# Side-chain substitutions in a minibinder against a cupin domain

The surface covered by the binder comprised an extended segment near the target's N-terminus and an adjoining patch of strands and loops. The target was a cupin type-2 domain-containing protein from leotiomyceta, and the binder was a 63-residue minibinder. All structures and binding outcomes described here were predicted by computation, and none was measured.

Target sequence: MTSITEEQRYEPPMTQRRKLTLSSNRPRESVKLLYDHEITNAPGMSIVGLEVHYGPNGWTPPHTHSGATVVATVTRGRLLSGMNGNPPKVYGIGESFREFPGCHHTVSDNASDTEDCTFVAVIIIETEVLKKGYQILTVLDAGWE

Starting binder: NNGEEEEVEFTWQEFMAMSPSMRLRIFHGLLIDLGIKGQEAKMIAFLEMTPAEQVRAVDRLLQ

Here is the predicted structure of the unmutated complex.
Amino acid sequence: MTSITEEQRYEPPMTQRRKLTLSSNRPRESVKLLYDHEITNAPGMSIVGLEVHYGPNGWTPPHTHSGATVVATVTRGRLLSGMNGNPPKVYGIGESFREFPGCHHTVSDNASDTEDCTFVAVIIIETEVLKKGYQILTVLDAGWE
Amino acid sequence: NNGEEEEVEFTWQEFMAMSPSMRLRIFHGLLIDLGIKGQEAKMIAFLEMTPAEQVRAVDRLLQ
């Protein structure tokens, strides 16, 4: 028996329109550059390490990574992360996920409203693209700053 | 801080057609705006719901 029995009796009209503003005093990410190296055995490519920190309810708005491959590993707390149209997942310490080139990182949130969260992103990107500046490593969707 | 607000408008039919990420973002944003605690457990439970159950969960928060 699931806990959905009472909810099965309630159904709002499917044509009902809702309009809302999600205004939150959510903290934004704090980012530290860990390293930036040209990859000797992959000419034309660079590897960049970023440490990303969130306070409680902290987040990064939806973004892309300028064609980079990203591998992220959680080092503190729990991260809620989701890509493209896929369901988000919660990642704990030592767990990782990968973003393929062209990936849309749609959810990047501290899963906790009380604890800090930190992850390390290893980013592999064309050196020529990286020369445009570090801001290209996280390109926010239109309307975010 | 214009980048810290998000306007969302939908019918429930449109909500059910959203990606799982977008439905969760709406739910999570409401939990935060309403000051509801224990958000992680509630988000995990929400992700296990069907889209119809998610409609009811969000609608209840909008009461």
């Amino acid at each position: 028996m699931t806990s959905i029995t009472e909810e099965q009796r309630y159904e709002p009209p499917m044509t009902q329109r809702r309009k809302l503003t999600l205004s939150s005093n959510r903290p934004r990410e704090s980012v530290k550059l860990l390293y930036d190296h040209e990859i000797t055995n992959a000419p034309g490519m660079s590897i960049v390490g970023l440490e990303v920190h969130y306070g409680p309810n902290g987040w990064t708005p939806p973004h892309t990574h300028s064609g980079a491959t990203v591998v992220a590993t959680v080092t503190r707390g729990r991260l809620l992360s989701g890509m493209n149209g896929n369901p988000p997942k919660v990642y704990g310490i030592g767990e990782s996920f990968r973003e393929f080139p062209g990936c849309h990182h749609t959810v990047s949130d501290n899963a906790s409203d009380t604890e800090d969260c930190t992850f390390v992103a290893v980013i592999i990107i064309e050196t020529e693209v990286l020369k445009k500046g570090y801001q290209i490593l996280t390109v926010l969707d239109a309307g975010w700053e | 801080n214009n980048g810290e607000e998000e306007e969302v408008e939908f019918t429930w039919q449109e909500f059910m057609a959203m990606s799982p990420s977008m439905r969760l973002r709406i739910f999570h944003g409401l939990l935060i705006d309403l000051g509801i605690k224990g958000q992680e457990a509630k988000m995990i439970a929400f992700l296990e719901m069907t889209p119809a159950e998610q409609v009811r969960a969000v609608d209840r928060l909008l009461q």

In the starting model, the binder's strand paired backbone to backbone with target R18, L20 and L22. Its first helix lay against target P12 to R18, and its second and third helices covered the patch around target L80, P88, T106 and A111. The fourth helix reached target Y10 to P12 and R18. Each variant was built on, and compared with, the best design up to that point, termed the baseline.

## 1. R60K

The binder carrying R60K was predicted to match the baseline in binding the target. Neither arginine nor lysine made a steady target contact from this fourth-helix position, and the exchange preserved the positive charge. The substitution was not retained.

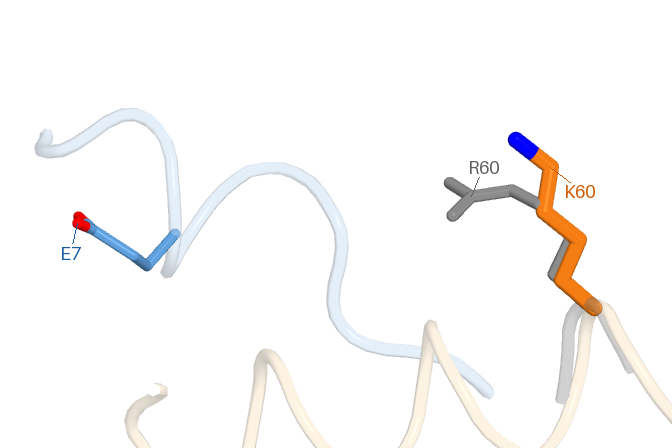
Binder substitution R60K near target E7, with the old side chain in gray, the new one in orange and the target in blue. The close-ups each come from a single predicted structure, whose polar contacts are dashed; only those that persist from model to model count as bonds in the text.

## 2. E6I and E40A

Together, E6I and E40A made no appreciable difference to predicted binding. On the binder's strand, I6 kept the backbone hydrogen bond to target L22 but lost glutamate's contact with target W144. In the third helix, A40 gave up the salt bridge to target R78, lying instead against target A111 to D113 and hydrogen-bonding to D113 through its backbone. The salt bridge therefore seemed dispensable in this pairing, perhaps because the new contacts compensated. The baseline stood.

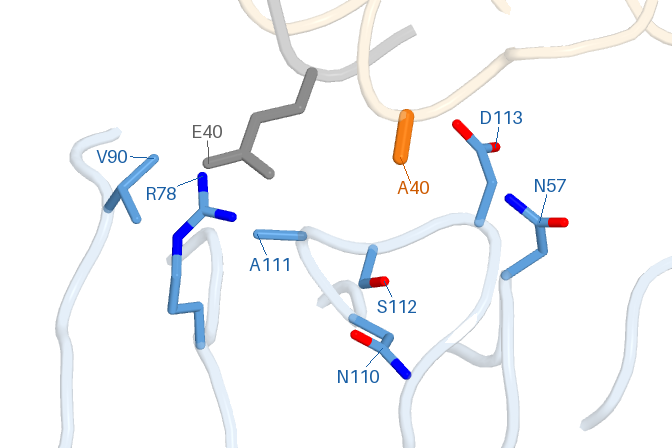
Binder substitution E40A with target R78, V90 and N110 to D113.

## 3. E40F

The E40F variant showed reduced predicted binding. Phenylalanine rested against target R78, V90, A111 and S112 but could not form the salt bridge, and the hydrogen bond from binder H28 to target D109 also disappeared. Since the alanine variant had tolerated losing the charge, the ring's bulk was a plausible cause. E40F was discarded.

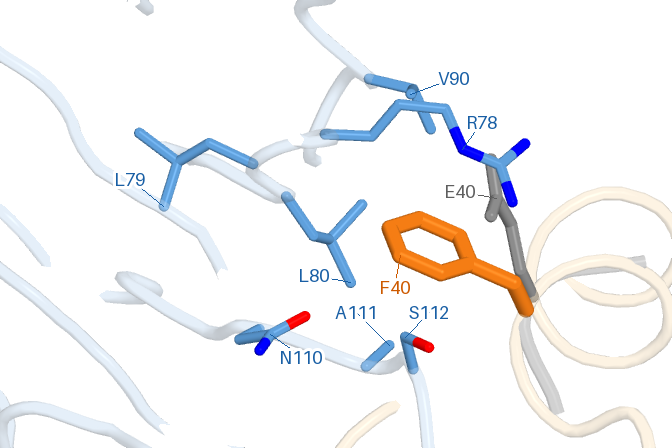
Binder substitution E40F with target R78, L80, V90, A111 and S112.

## 4. S21E and V55A

S21E and V55A rendered the binder more potent in the prediction. In the second helix, binder S21 had hydrogen-bonded to target T106 and the backbone of target N86. The longer glutamate kept the T106 bond, fitted against target G82, P88 and V107, and bonded to the backbone of target M83, N84 and G85. A carboxylate is well suited to accepting hydrogen bonds from the backbone amides of such a loop.

In the fourth helix, V55A largely removed a contact with target P12. The new bonds made E21 the likelier source of the gain, although neither substitution was tested alone. Both entered the baseline.

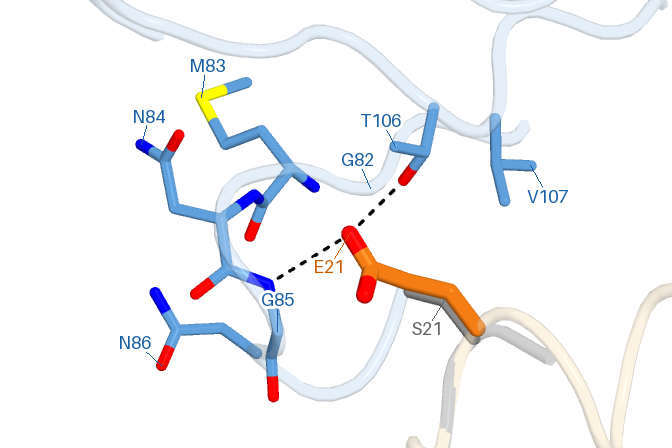
Binder substitution S21E with target G82 to N86, T106 and V107.

## 5. T11E and M16N

With T11E and M16N, the binder was predicted to underperform the baseline. At the end of the binder's strand, E11 kept threonine's contact with target T15 and added a salt bridge to target R17. In the first helix, however, the shorter, polar N16 scarcely reached target M14, against which methionine had packed. Losing this hydrophobic contact may have outweighed the new charge pair, but the effects were not separated. Neither was kept.

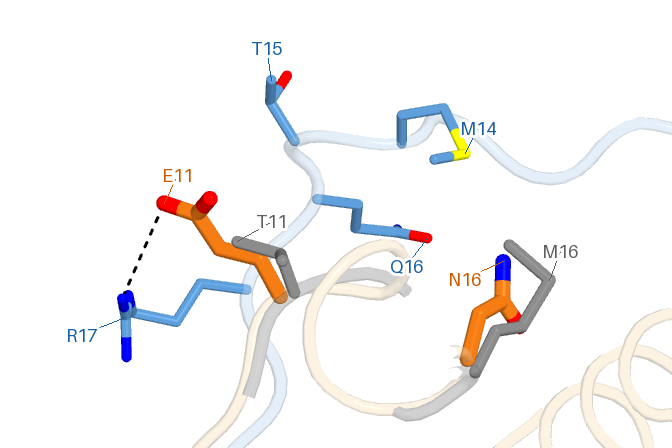
Binder substitutions T11E and M16N with target M14 to R17.

## 6. G29R and D33E

G29R and D33E, both in the second helix, made the modelled binding far worse. Binder G29 had only grazed target L22, whereas arginine pressed against it and brought a positive charge close to target R26. Binder E33 lost the hydrogen bond that aspartate had made to the backbone of target S23. Crowding and repulsion at position 29 offered one explanation, with the lost bond possibly contributing. The pair was rejected.

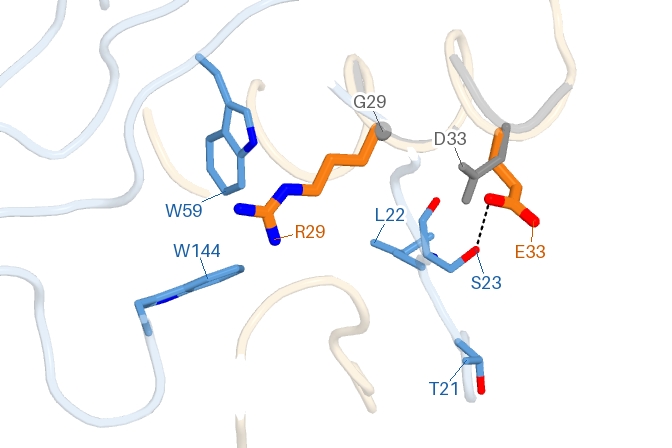
Binder substitutions D33E and G29R with target T21 to S23, W59 and W144.

## 7. E6V and D33V

The variant combining E6V and D33V showed weaker predicted binding. Binder V6 preserved the backbone bond to target L22. Binder V33 lay against that same leucine but had no polar group to bond with the backbone of target S23. Because the earlier variant containing I6 had been tolerated, suspicion fell mainly on V33, whose β-branched side chain is also unfavorable in a helix. The baseline was unchanged.

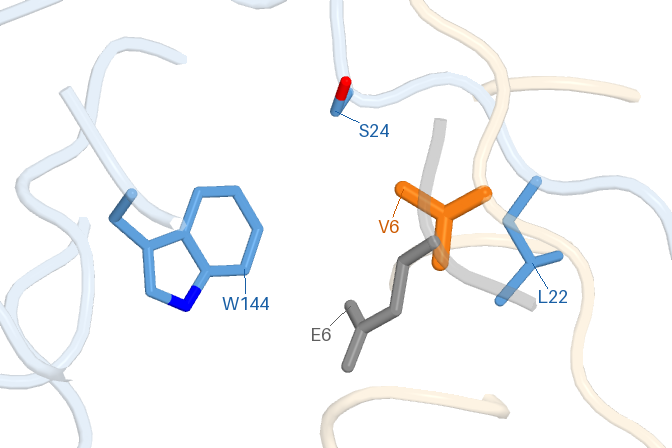
Binder substitution E6V with target L22, S24 and W144.

## 8. D33Q

D33Q left the binder neither more nor less potent in the prediction. Glutamine retained the hydrogen bond to the backbone of target S23 and added one to that of target T21. This suggested that binder position 33 needed hydrogen-bonding ability more than negative charge. D33Q was not adopted.

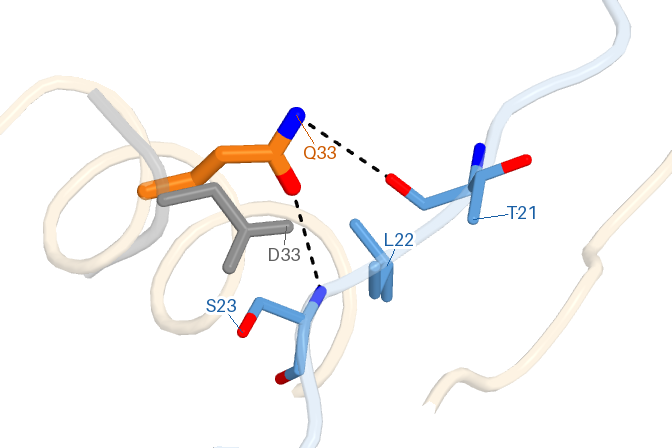
Binder substitution D33Q with target T21, L22 and S23.

## 9. P20V and D33E

The binder bearing P20V and D33E was predicted to perform on a par with the baseline. Early in the second helix, V20 kept proline's contact with target P87 but not with target N86. Binder E33 here maintained the bond to the backbone of target S23, and binder K37 gained a salt bridge to target D113. Glutamate could thus be accommodated at position 33, pointing to G29R as the main liability in variant 6. Neither substitution was carried forward.

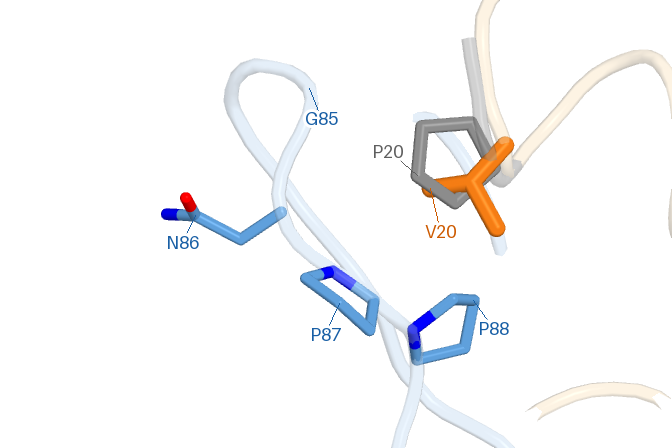
Binder substitution P20V with target G85 to P88.

## 10. G29L

On its own, G29L made the predicted binding worse. Leucine packed against target L22, which glycine had hardly touched, but binder D33 no longer rested against target S23 and binder R25 came close to the like-charged target R26. As both leucine and arginine had accompanied a decline, the helix probably needed a very small residue here to sit properly on the target. Glycine was retained.

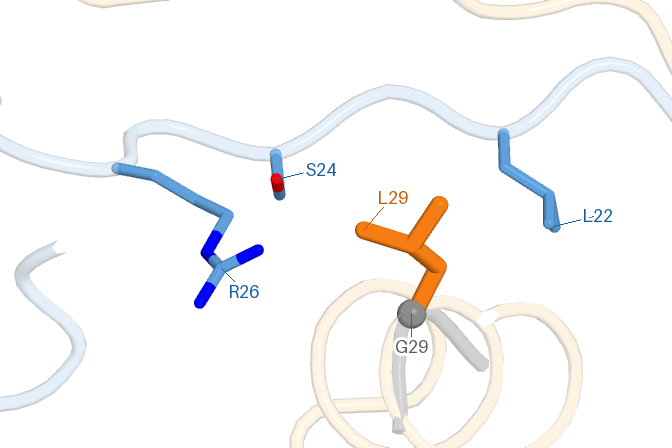
Binder substitution G29L with target L22, S24 and R26.

## 11. E6W and V8D

The variant with E6W and V8D showed diminished binding in the prediction. Both strand positions kept their backbone bonds, to target L22 and L20 respectively, and the tryptophan also lay against L22. These contacts did not explain the decline. Aspartate favors strands less than valine does and may have been ill suited beside the target's leucines, but it was not tested alone. Both were dropped.

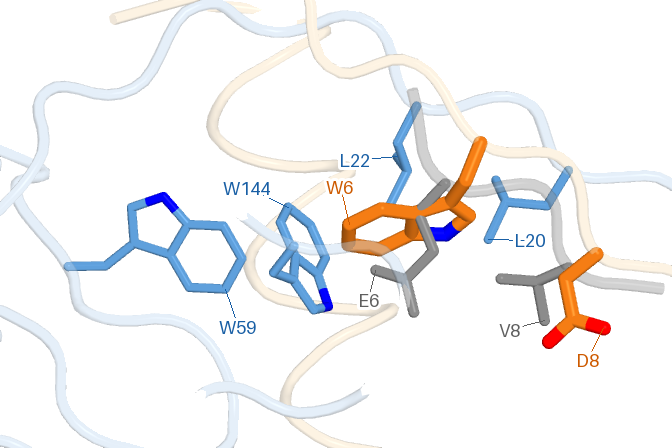
Binder substitutions E6W and V8D with target L20, L22, W59 and W144.

## 12. E9R and E14R

E9R and E14R rendered the binder far less potent in the prediction. Binder E9, on the strand, and E14, in the first helix, had each formed a salt bridge with target R17, and neither arginine found a steady partner. The binder shifted on the target, losing the backbone bonds from its E4 to target S24 and from its F10 to target R18. Replacing attraction with repulsion around target R17 probably dislodged the strand. The baseline remained in place.

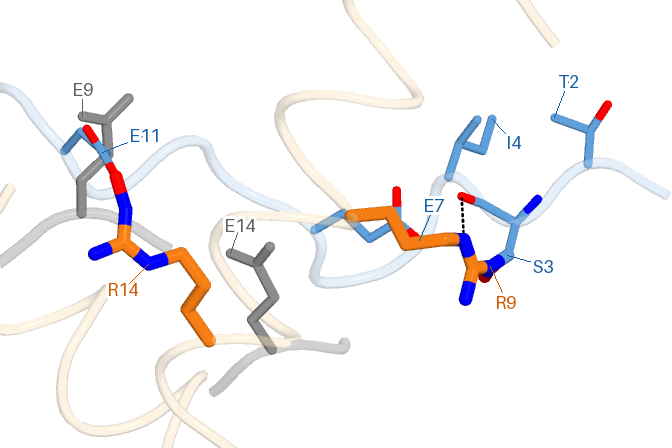
Binder substitutions E9R and E14R with target T2, S3, I4, E7 and E11, the old binder being laid onto the new pose.

## 13. E14P

The binder carrying E14P was predicted to fall far short of the baseline. Proline abolished this position's salt bridge to target R17, and the strand lost its backbone bonds from binder E4 and E6 to target S24 and L22. The result was consistent with E14 acting as an anchor, although proline could also have distorted the first helix. It was not kept.

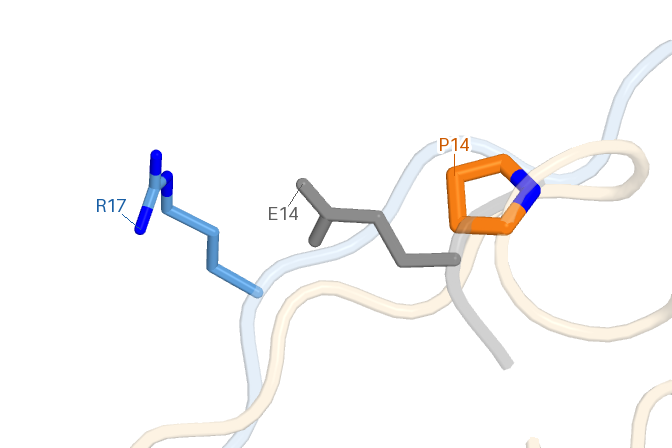
Binder substitution E14P with target R17.

## 14. E4V and A52V

E4V and A52V made no clear difference to modelled binding. In the loop preceding the binder's strand, V4 kept the backbone bonds to target S24 while removing a negative charge near target E145. In the fourth helix, V52, like alanine, only brushed target E11. Neither side chain appeared to matter much, and the baseline was kept.

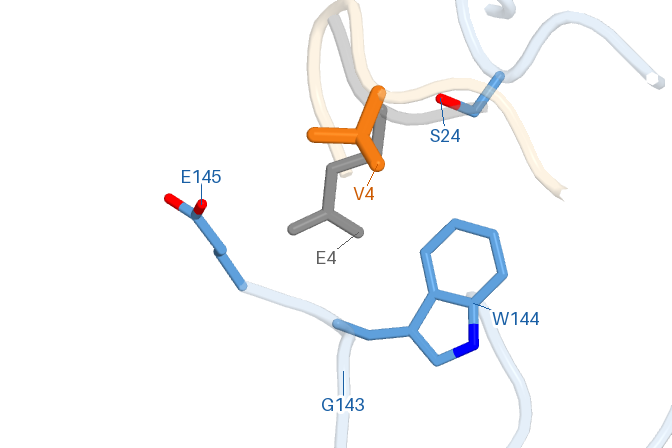
Binder substitution E4V with target S24 and G143 to E145.

## 15. E40T

The E40T variant showed greatly reduced predicted binding. Threonine still touched target R78 and A111 and bonded to the A111 backbone, but the salt bridge was gone, as was the bond from binder E21 to target N84. The alanine variant had also lacked the salt bridge, so its loss did not readily explain so large a decline. Threonine's β-branching may have strained the third helix, where glutamate and alanine are both favorable. E40T was rejected.

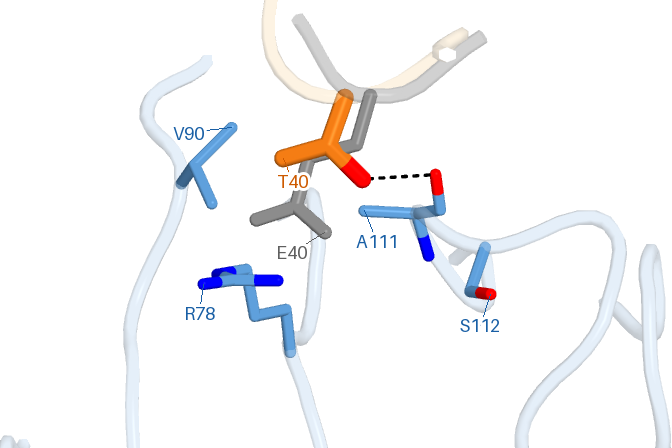
Binder substitution E40T with target R78, V90, A111 and S112.

## 16. M43I

M43I rendered the binder more potent in the prediction. In the third helix, isoleucine kept methionine's contact with target L80 but not with target A111. Elsewhere, binder E4 came to rest on target W144 and binder D59 regained a hydrogen bond to target Y10, while binder I44 left target V90. A compact, less flexible hydrophobic group may have fitted better against L80, though the contacts alone did not establish why. M43I entered the baseline.

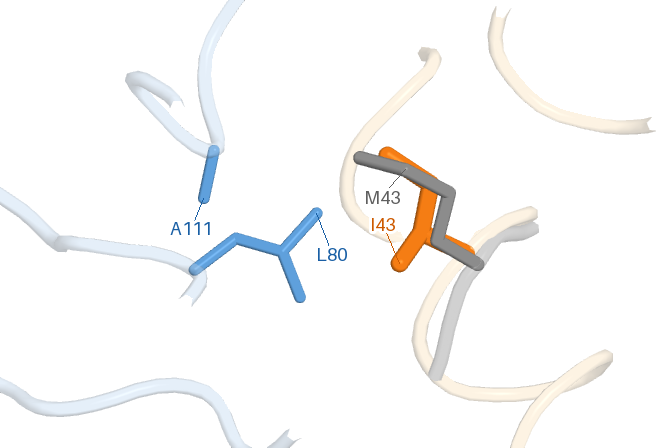
Binder substitution M43I with target L80 and A111.

## The resulting design

The best design carried S21E, M43I and V55A. It was predicted to bind better than the starting binder, with a confidently modelled interface.

Final binder: NNGEEEEVEFTWQEFMAMSPEMRLRIFHGLLIDLGIKGQEAKIIAFLEMTPAEQARAVDRLLQ

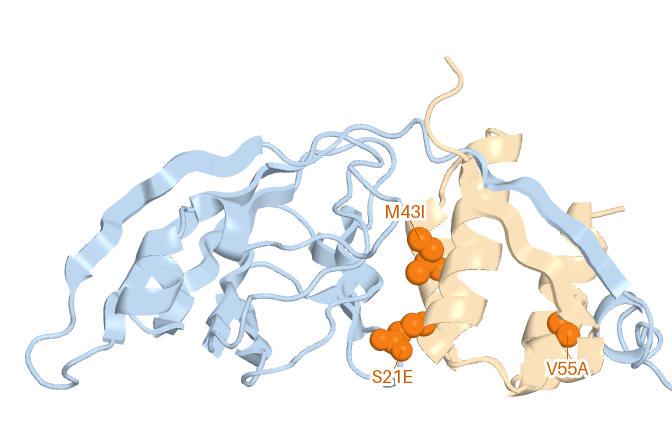
The final complex, with the target in pale blue, the binder in pale orange and the side chains that differ from the start as orange spheres.

## What the predictions favored

The predictions favored a binder whose positions 4, 6, 8 and 10 paired through the backbone with target S24, L22, L20 and R18, supported by acidic residues at 9 and 14 facing target R17. Binder F10, W12, L24 and D59 also contributed to the modelled interface but were never varied.

On the adjoining patch, the favored binder residues were glutamate at 21, bonded to the backbone of target M83 to G85, and isoleucine at 43, against target L80. Position 29 was best left as glycine, while 33 accepted aspartate, glutamine or glutamate able to reach the backbone of target S23. Position 40 suited glutamate, with alanine tolerated alongside E6I.

The predictions argued against arginines at binder positions 9 and 14 together, proline at 14, large side chains at 29, and phenylalanine or threonine at 40. Less certainly, because they were tested only in pairs, they disfavored aspartate at 8, asparagine at 16 and valine at 33.